# Redesigning a minibinder against a VapC family toxin

The target is a type II toxin-antitoxin system VapC family toxin from Acinetobacter, and the binder is a 67-residue minibinder. Every structure and every effect on binding described here is a computer prediction; none has been measured in a laboratory.

Target sequence: MTQSYVFDTNAILYALMKGVHIEKNLHSISVITEMELLSYSKLTLQDEVTLRGILSFFHCVELTQEIKQHAIWFRKNTGLKLPDSIVAATSLFCNCTLITSDKKLLNTPHIQTISFEKLYGI

Starting design, the first running best: QPSPAAVRRRRRRLARLLYEQIMEESGGISPREEIRELLREGRPEEARRVAEEFEYDPEEFEEIAAE

Folding the sequences together gives this model.
């Protein structure tokens, strides 16, 4: 049985660097991850095309009212900065384990997390 | 039409570029710069571990070492 995950930005980058297979249309990303990947000013047009092709593998979860309410809670109660609060809220909303190497996110209450290294054995 | 291997290589190069830019913008040290600093400090075994962690092949490692 194949489990659905939420990838943070670094998890996507590690998967590409290590050549890990990413199943199409199974996993999700937050608006934060989408924006972080697409907003680097040094990307060429061809790099952006390649990156958008990679992002098409994922369900890009919108910043709904419910996710905003969760993110507000996380920022108020856990000390997460707003981008990480939205990532955590997306994981909670999707009821999916978040793949992250960030220590604060790994220790965030009310969500399930796993590091990339632990999940893929690399 | 590119081969599957060429696609994977392009994606890997892009991922490294993005990761290095993220680290530079957040005030962190990129893996490439970390390898260079460890070599300058006389710590080559640690530099090789960083290179293995980030999938630099031996040719890429030697290029960094020559900088």
């Amino acid at each position: 049985m194949t489990q659905s995950y939420v990838f943070d930005t670094n998890a996507i980058l590690y998967a590409l660097m290590k050549g890990v297979h990413i199943e199409k249309n199974l996993h999700s990303i937050s608006v934060i991850t989408e924006m972080e990947l697409l907003s680097y000013s040094k990307l060429t047009l061809q790099d952006e095309v390649t990156l958008r092709g990679i992002l098409s593998f994922f369900h890009c979860v919108e910043l709904t009212q419910e996710i905003k309410q969760h993110a507000i809670w996380f920022r108020k109660n856990t000390g997460l900065k707003l981008p990480d609060s939205i990532v955590a809220a997306t994981s909670l909303f999707c009821n999916c384990t978040l793949i992250t190497s960030d220590k604060k996110l790994l220790n965030t209450p009310h969500i399930q997390t796993i590091s990339f290294e632990k999940l893929y054995g690399i | 039409q590119p081969s599957p291997a060429a696609v994977r290589r392009r994606r890997r190069r892009l991922a490294r570029l993005l990761y290095e830019q993220i680290m530079e913008e957040s005030g962190g040290i990129s893996p490439r710069e970390e390898i260079r600093e460890l070599l300058r400090e006389g710590r080559p075994e640690e530099a090789r571990r960083v290179a293995e962690e980030f999938e630099y092949d031996p040719e890429e490692f030697e290029e960094i070492a020559a900088e």

## Round 1: alanine in place of Tyr19, aspartate in place of Glu52

Q: Good or bad for binding: alanine in place of the binder's Tyr19, together with aspartate in place of its Glu52?

A: Bad, by prediction: the pair ranks below the running best, which stays as it is. Tyr19, in the binder's helix 1, sits against the target's Asn10, Leu13 and Tyr14, while Glu52, in helix 3, only grazes the target's Lys18. With both changed, the model gives no reliable placement, so there are no new contacts to read. Alanine probably has too little bulk to replace the tyrosine ring, though the pair doesn't separate the two effects.

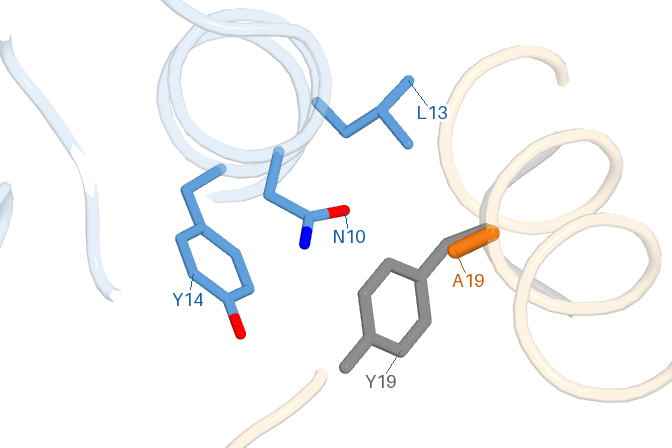
Close-up of alanine in place of Tyr19, with the old side chain gray, the new one orange and the target's Asn10, Leu13 and Tyr14 blue. Here and below, any dashes link polar atoms that lie close in one sampled model; the description keeps to bonds found in a majority of the models.

## Round 2: tyrosine in place of Arg16, tyrosine in place of Leu17

Q: Tell me if tyrosine in place of the binder's Arg16, along with tyrosine in place of its Leu17, compromises binding.

A: Yes, predicted binding is compromised, and neither substitution is kept. Both residues are in helix 1. In the running best, Arg16 lies against the target's Met17, and Leu17 makes only slight contact with the target's Asp47. The changed design has no dependable modelled pose. Two bulky rings side by side may be hard to fit here, but the round can't say which one matters more.

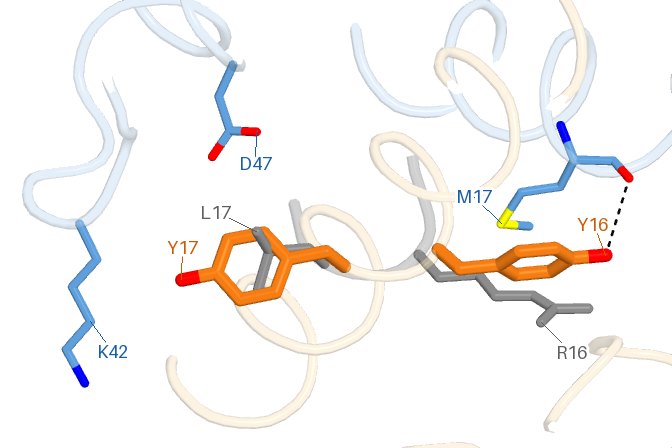
Close-up of tyrosine in place of Arg16 and of Leu17, with the target's Met17, Lys42 and Asp47.

## Round 3: aspartate in place of Arg12, asparagine in place of Leu18

Q: How does aspartate in place of the binder's Arg12, with asparagine in place of its Leu18, look for binding?

A: Very poor: predicted binding falls far below the running best, which is unchanged. Arg12 rests on the target's Met17. Leu18, further along helix 1, nestles among the target's Leu13, Tyr40, Leu43 and Leu51. No trustworthy pose remains after the swap. Asparagine is short and polar, so it likely makes a weak substitute for leucine in such greasy company, although the change at position 12 may share the blame.

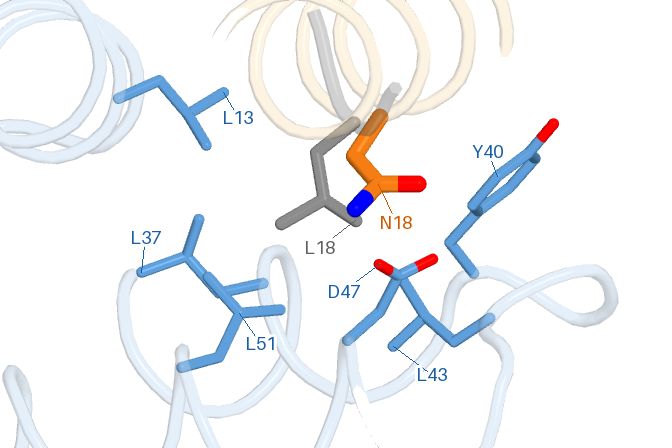
Close-up of asparagine in place of Leu18, with the target's Leu13, Leu37, Tyr40, Leu43, Asp47 and Leu51.

## Round 4: proline in place of Leu17, lysine in place of Glu55

Q: Good or bad for binding: proline in place of the binder's Leu17, plus lysine in place of its Glu55?

A: Bad, as modelled; the running best holds its place. Leu17 has only a light contact with the target's Asp47. Glu55, in a loop after helix 3, touches the target's Lys18 and forms a salt bridge with it. The new model is too uncertain to show what replaces these contacts. Lysine at 55 would set positive charge against positive charge, a likely handicap, but proline's share is unknown.

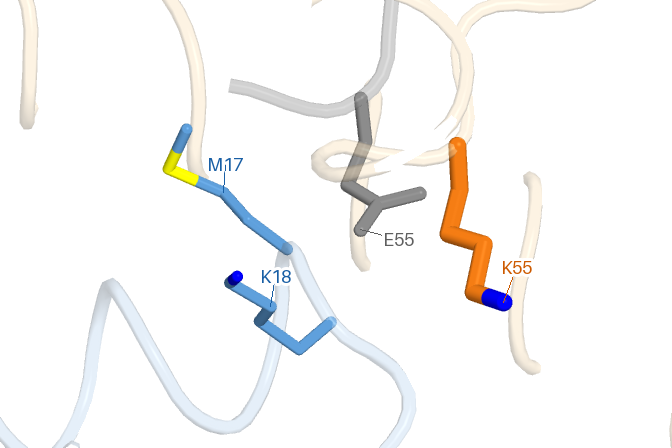
Close-up of lysine in place of Glu55, with the target's Met17 and Lys18.

## Round 5: aspartate in place of Gln21, aspartate in place of Glu25

Q: Tell me if aspartate in place of the binder's Gln21, combined with aspartate in place of its Glu25, compromises binding.

A: No, predicted binding is about the same, and the running best carries on without these substitutions. Gln21 contacts the target's Tyr40 and Lys42; Asp21 keeps only Tyr40. Glu25 also leans on Tyr40, whereas Asp25 has no lasting contact. The binder's Leu18 loses touch with the target's Leu43 as well. Aspartate is shorter than either original residue, which fits the lost reach, and these outer contacts seem to count for little.

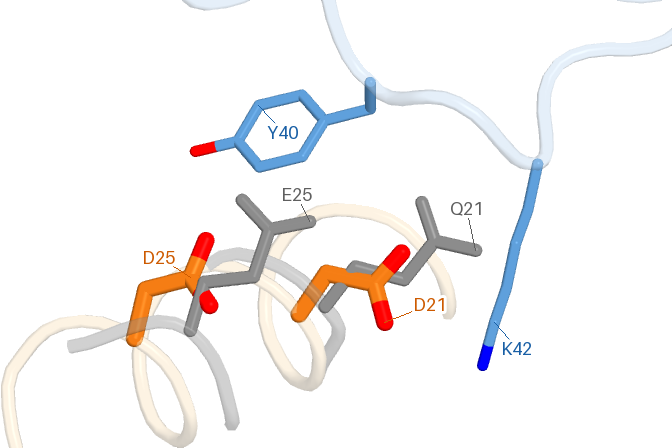
Close-up of aspartate in place of Gln21 and of Glu25, with the target's Tyr40 and Lys42.

## Round 6: phenylalanine in place of Glu53, valine in place of Phe54

Q: How does phenylalanine in place of the binder's Glu53, alongside valine in place of its Phe54, look for binding?

A: Poor; binding is predicted to weaken, and the running best stays. Both positions are in helix 3. Glu53 makes a hydrogen bond to the target's Lys18 through its own backbone, and Phe54 sits against the target's Met17. The altered design yields no firm pose. Valine is smaller than phenylalanine and has no ring, so it may cover Met17 less well; the effect of Phe53 can't be separated out.

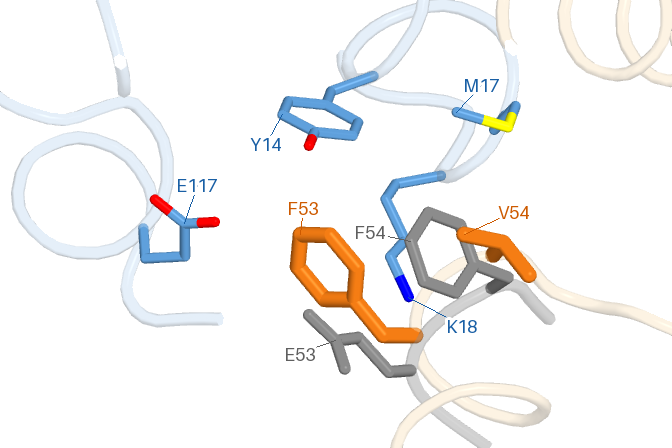
Close-up of phenylalanine in place of Glu53 and valine in place of Phe54, with the target's Tyr14, Met17, Lys18 and Glu117.

## Round 7: arginine in place of Ile22

Q: Good or bad for binding: arginine in place of the binder's Ile22?

A: Good: predicted binding improves, and Arg22 is carried forward in a new running best. Ile22, in helix 1, contacts only the target's Tyr40. Arg22 instead meets the target's Thr9, hydrogen-bonds to Asn10 and forms a salt bridge with Glu36. Tyr19 gains Met17, while Leu18 loses Leu43, Gln21 loses Lys42 and Glu25 loses Tyr40. The pairing of opposite charges probably outweighs those losses.

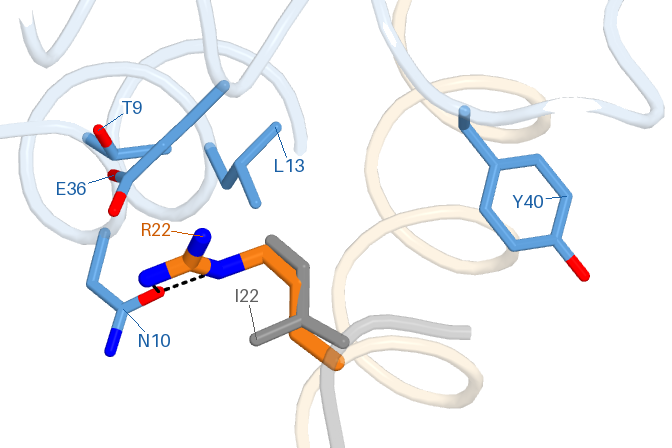
Close-up of arginine in place of Ile22, with the target's Thr9, Asn10, Leu13, Glu36 and Tyr40.

## Round 8: phenylalanine in place of Leu14

Q: Tell me if phenylalanine in place of the binder's Leu14 compromises binding.

A: Yes, the prediction is weaker binding, so leucine remains in the running best. Leu14 lies in helix 1 against the target's Asp47, Thr50 and Leu51. Phe14 keeps Asp47 and Leu51 but trades Thr50 for Leu43. Around it, Arg11 loses Ile54, Leu18 loses Leu51 and Tyr19 loses Met17, with only a Phe54 contact to Tyr14 gained. The larger ring may be pushing its neighbors out of place.

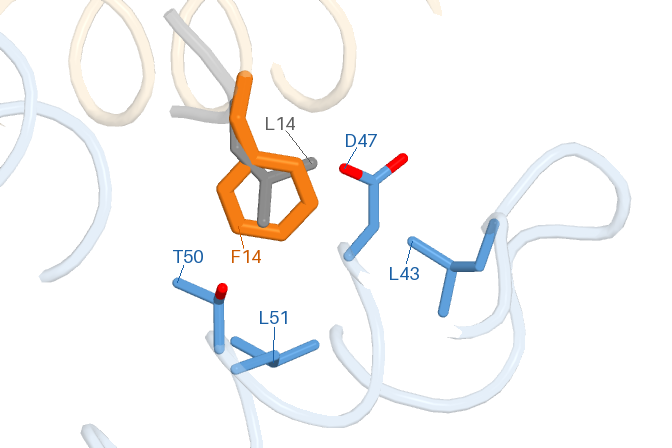
Close-up of phenylalanine in place of Leu14, with the target's Leu43, Asp47, Thr50 and Leu51.

## Round 9: arginine in place of Leu14, serine in place of Tyr19

Q: How does arginine in place of the binder's Leu14, together with serine in place of its Tyr19, look for binding?

A: Very poor; predicted binding drops far below the running best, which is kept. Leu14 still covers the target's Asp47, Thr50 and Leu51. Tyr19 now touches Asn10, Leu13, Tyr14 and Met17 and hydrogen-bonds to Tyr14. With both replaced, the model can't place the binder with any certainty. Small, polar serine probably can't fill tyrosine's space, but Arg14 may be equally at fault.

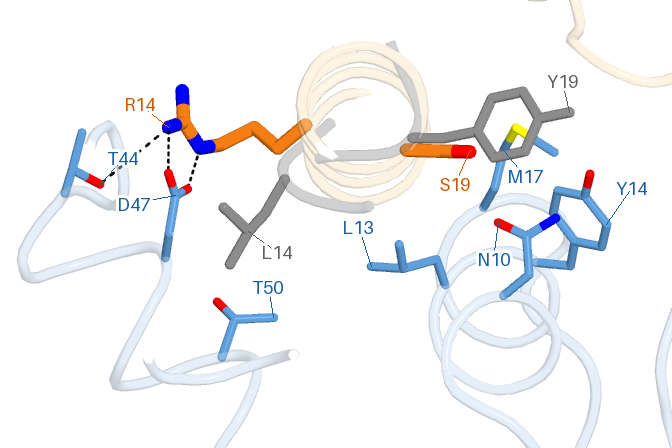
Close-up of serine in place of Tyr19 and arginine in place of Leu14, with the target's Asn10, Leu13, Tyr14, Met17, Thr44, Asp47 and Thr50.

## Round 10: leucine in place of Tyr19

Q: Good or bad for binding: leucine in place of the binder's Tyr19?

A: Neither good nor bad: predicted binding is about level, and the running best keeps its tyrosine. Leu19 still reaches the target's Asn10, Leu13, Tyr14 and Met17, losing only the hydrogen bond to Tyr14. The binder's Ala15 also picks up Met17. Greasy bulk seems to be most of what this position needs, with the hydrogen bond adding little.

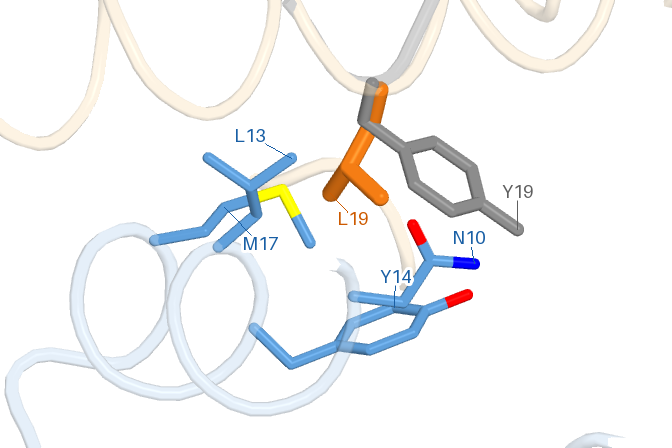
Close-up of leucine in place of Tyr19, with the target's Asn10, Leu13, Tyr14 and Met17.

## Round 11: isoleucine in place of Leu14, methionine in place of Arg22

Q: Tell me if isoleucine in place of the binder's Leu14, with methionine in place of its Arg22, compromises binding.

A: No, binding is predicted to stay about the same; neither substitution is adopted. Ile14 keeps the target's Asp47 and Thr50 but loses Leu51. Met22 gives up Thr9, Asn10 and Glu36 and rests on Tyr40 instead. Elsewhere, the binder's Arg13 gains a salt bridge with Asp47, and Leu18 regains Leu43. That new charge pairing may offset the one lost at position 22, though the contacts don't settle the matter.

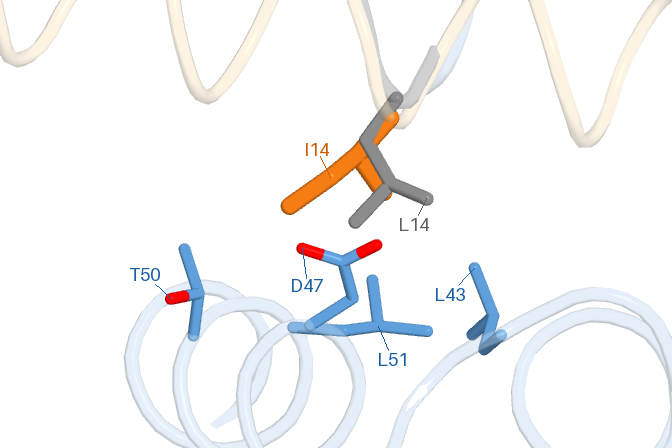
Close-up of isoleucine in place of Leu14, with the target's Leu43, Asp47, Thr50 and Leu51.

## Round 12: isoleucine in place of Arg11, tyrosine in place of Arg12

Q: How does isoleucine in place of the binder's Arg11, plus tyrosine in place of its Arg12, look for binding?

A: Unremarkable, with predicted binding about unchanged and the running best retained. Arg11 touches the target's Leu16 and Ile54; Ile11 keeps only Leu16. Tyr12 holds on to Met17, just as Arg12 does, and the binder's Leu17 gains Tyr40. The target residues met here are uncharged, which may be why losing two positive charges costs so little.

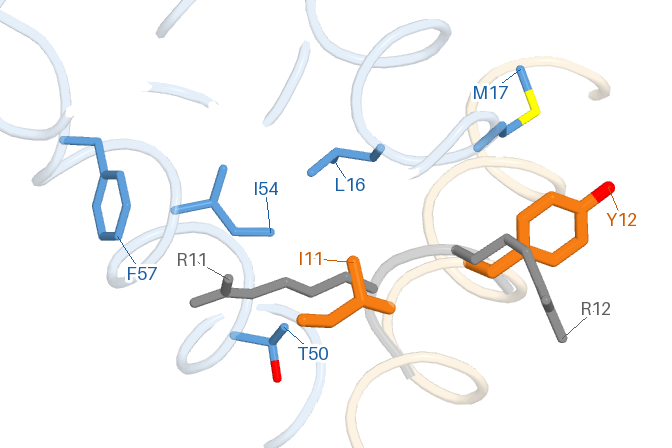
Close-up of isoleucine in place of Arg11 and tyrosine in place of Arg12, with the target's Leu16, Met17, Thr50, Ile54 and Phe57.

## Round 13: lysine in place of Arg12

Q: Good or bad for binding: lysine in place of the binder's Arg12?

A: Neither, according to the model: binding is about the same, and arginine stays in the running best. Lys12 keeps the contact with the target's Met17. Leu17 gains Tyr40, while Phe54 loses Met17. Lysine is also long and positively charged, so a near-even result is unsurprising.

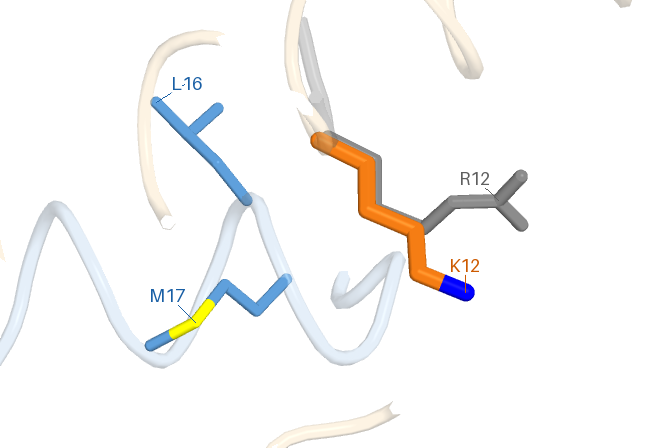
Close-up of lysine in place of Arg12, with the target's Leu16 and Met17.

## Round 14: arginine in place of Leu18, tryptophan in place of Glu53

Q: Tell me if arginine in place of the binder's Leu18, along with tryptophan in place of its Glu53, compromises binding.

A: It doesn't; it is predicted to strengthen it, and both substitutions enter a new running best. Leu18 contacts the target's Leu13, Tyr40 and Leu51. Arg18 keeps the first two, loses Leu51, and its side chain hydrogen-bonds to the backbone of Glu36. Trp53 retains the backbone hydrogen bond to Lys18 and adds contacts with Tyr14, Glu117 and Ile122. Tryptophan's broad aromatic surface may supply much of the gain, but this round alone can't divide the credit.

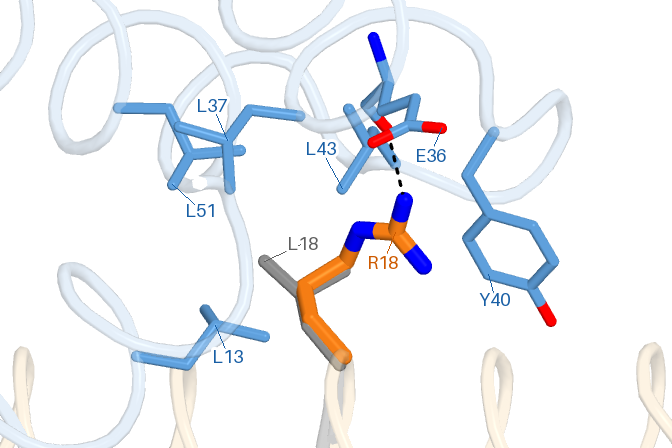
Close-up of arginine in place of Leu18, with the target's Leu13, Glu36, Leu37, Tyr40, Leu43 and Leu51.

## Round 15: valine in place of Arg22, proline in place of Glu52

Q: How does valine in place of the binder's Arg22, combined with proline in place of its Glu52, look for binding?

A: Very poor; predicted binding is far worse, and the running best is untouched. Arg22 has its contact with the target's Thr9, its hydrogen bond to Asn10 and its salt bridge with Glu36 at stake; Glu52 has just a faint contact with Lys18. No credible pose emerges. Uncharged Met22 held up in round 11, so losing the charge may not be the whole story. Proline tends to disrupt helices and is a plausible culprit in helix 3, though unproven.

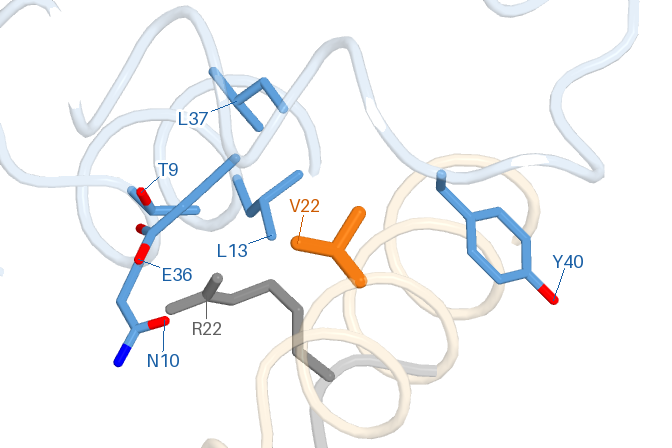
Close-up of valine in place of Arg22, with the target's Thr9, Asn10, Leu13, Glu36, Leu37 and Tyr40.

## Round 16: leucine in place of Ala15, lysine in place of Glu55

Q: Good or bad for binding: leucine in place of the binder's Ala15, together with lysine in place of its Glu55?

A: Bad, and by a wide margin in the prediction; the running best remains. Ala15, in helix 1, fits against the target's Leu13 and Leu16, and Glu55 keeps its salt bridge with Lys18. The new design again lacks a pose worth interpreting. Leucine is much larger than alanine and may crowd a close-fitting spot, but the charge reversal at 55 is changed at the same time.

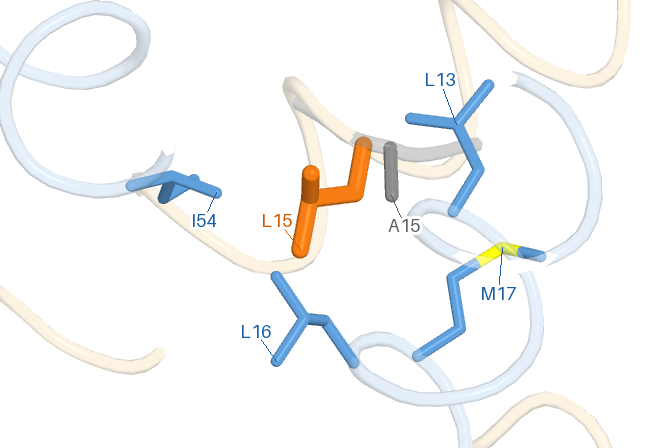
Close-up of leucine in place of Ala15, with the target's Leu13, Leu16, Met17 and Ile54.

## Round 17: isoleucine in place of Val7, leucine in place of Arg18

Q: Tell me if isoleucine in place of the binder's Val7, with leucine in place of its Arg18, compromises binding.

A: It doesn't; predicted binding improves, and both substitutions join the running best. Position 7, early in helix 1, has no lasting target contact before or after. Leu18 regains the target's Leu51 and keeps Leu13 and Tyr40, giving up the hydrogen bond to Glu36's backbone. Ala15 also gains Met17. Leucine's greasy side chain probably suits these neighbors better, though a contribution from Ile7 can't be excluded.

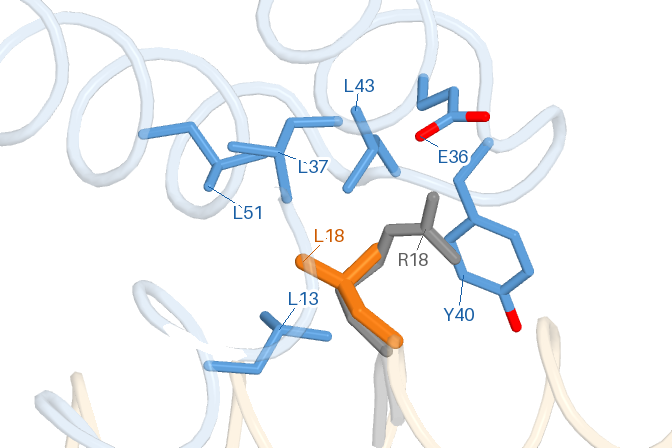
Close-up of leucine in place of Arg18, with the target's Leu13, Glu36, Leu37, Tyr40, Leu43 and Leu51.

## The final design

The design from round 17 is the overall best, with predicted binding far better than the start. It differs from the starting design by three substitutions: isoleucine in place of Val7, arginine in place of Ile22 and tryptophan in place of Glu53.

Final sequence: QPSPAAIRRRRRRLARLLYEQRMEESGGISPREEIRELLREGRPEEARRVAEWFEYDPEEFEEIAAE

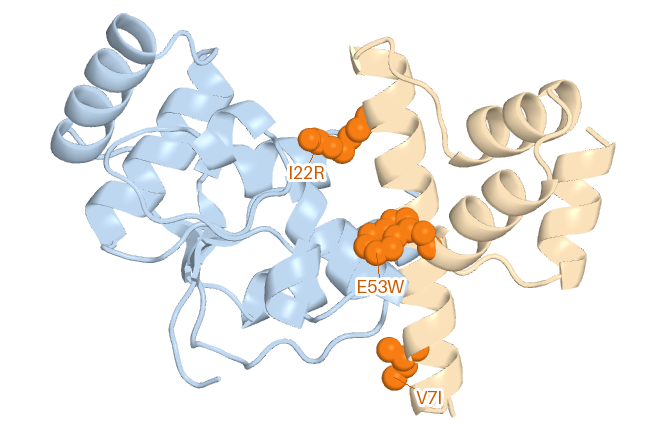
The whole final complex, with the target pale blue, the binder pale orange and the side chains that differ from the start shown as orange spheres.

## What this target wants from a binder

The predictions favor a binder whose helix 1 carries most of the interface, supported by the end of helix 3 and the loop after it. Positions 14, 18 and 19 want greasy bulk. Leucine serves best at 14, where phenylalanine alone does worse. Leucine also looks best at 18; arginine there was part of an improvement, but returning to leucine, alongside Ile7, improved things again. At 19, tyrosine and leucine are about equal, while alanine and serine appear only in losing pairs.

Position 22 favors arginine, which can meet the target's Asn10 and Glu36. It isn't strictly essential, since methionine held level alongside Ile14. At 53, tryptophan looks useful against Glu117 and Ile122, with some doubt because it arrived with Arg18. Glu55 suits the target's Lys18, and lysine there failed in both pairs that included it.

Positions 11 and 12 tolerate several side chains, though Asp12 belonged to a badly losing pair. Shortening the side chains at 21 and 25 costs little.

The predictions advise caution about small or polar residues in the greasy patch, extra bulk at Ala15, positive charge facing Lys18, and proline within the helices. Several of these warnings rest on paired substitutions, so they are leads to test one at a time rather than settled rules.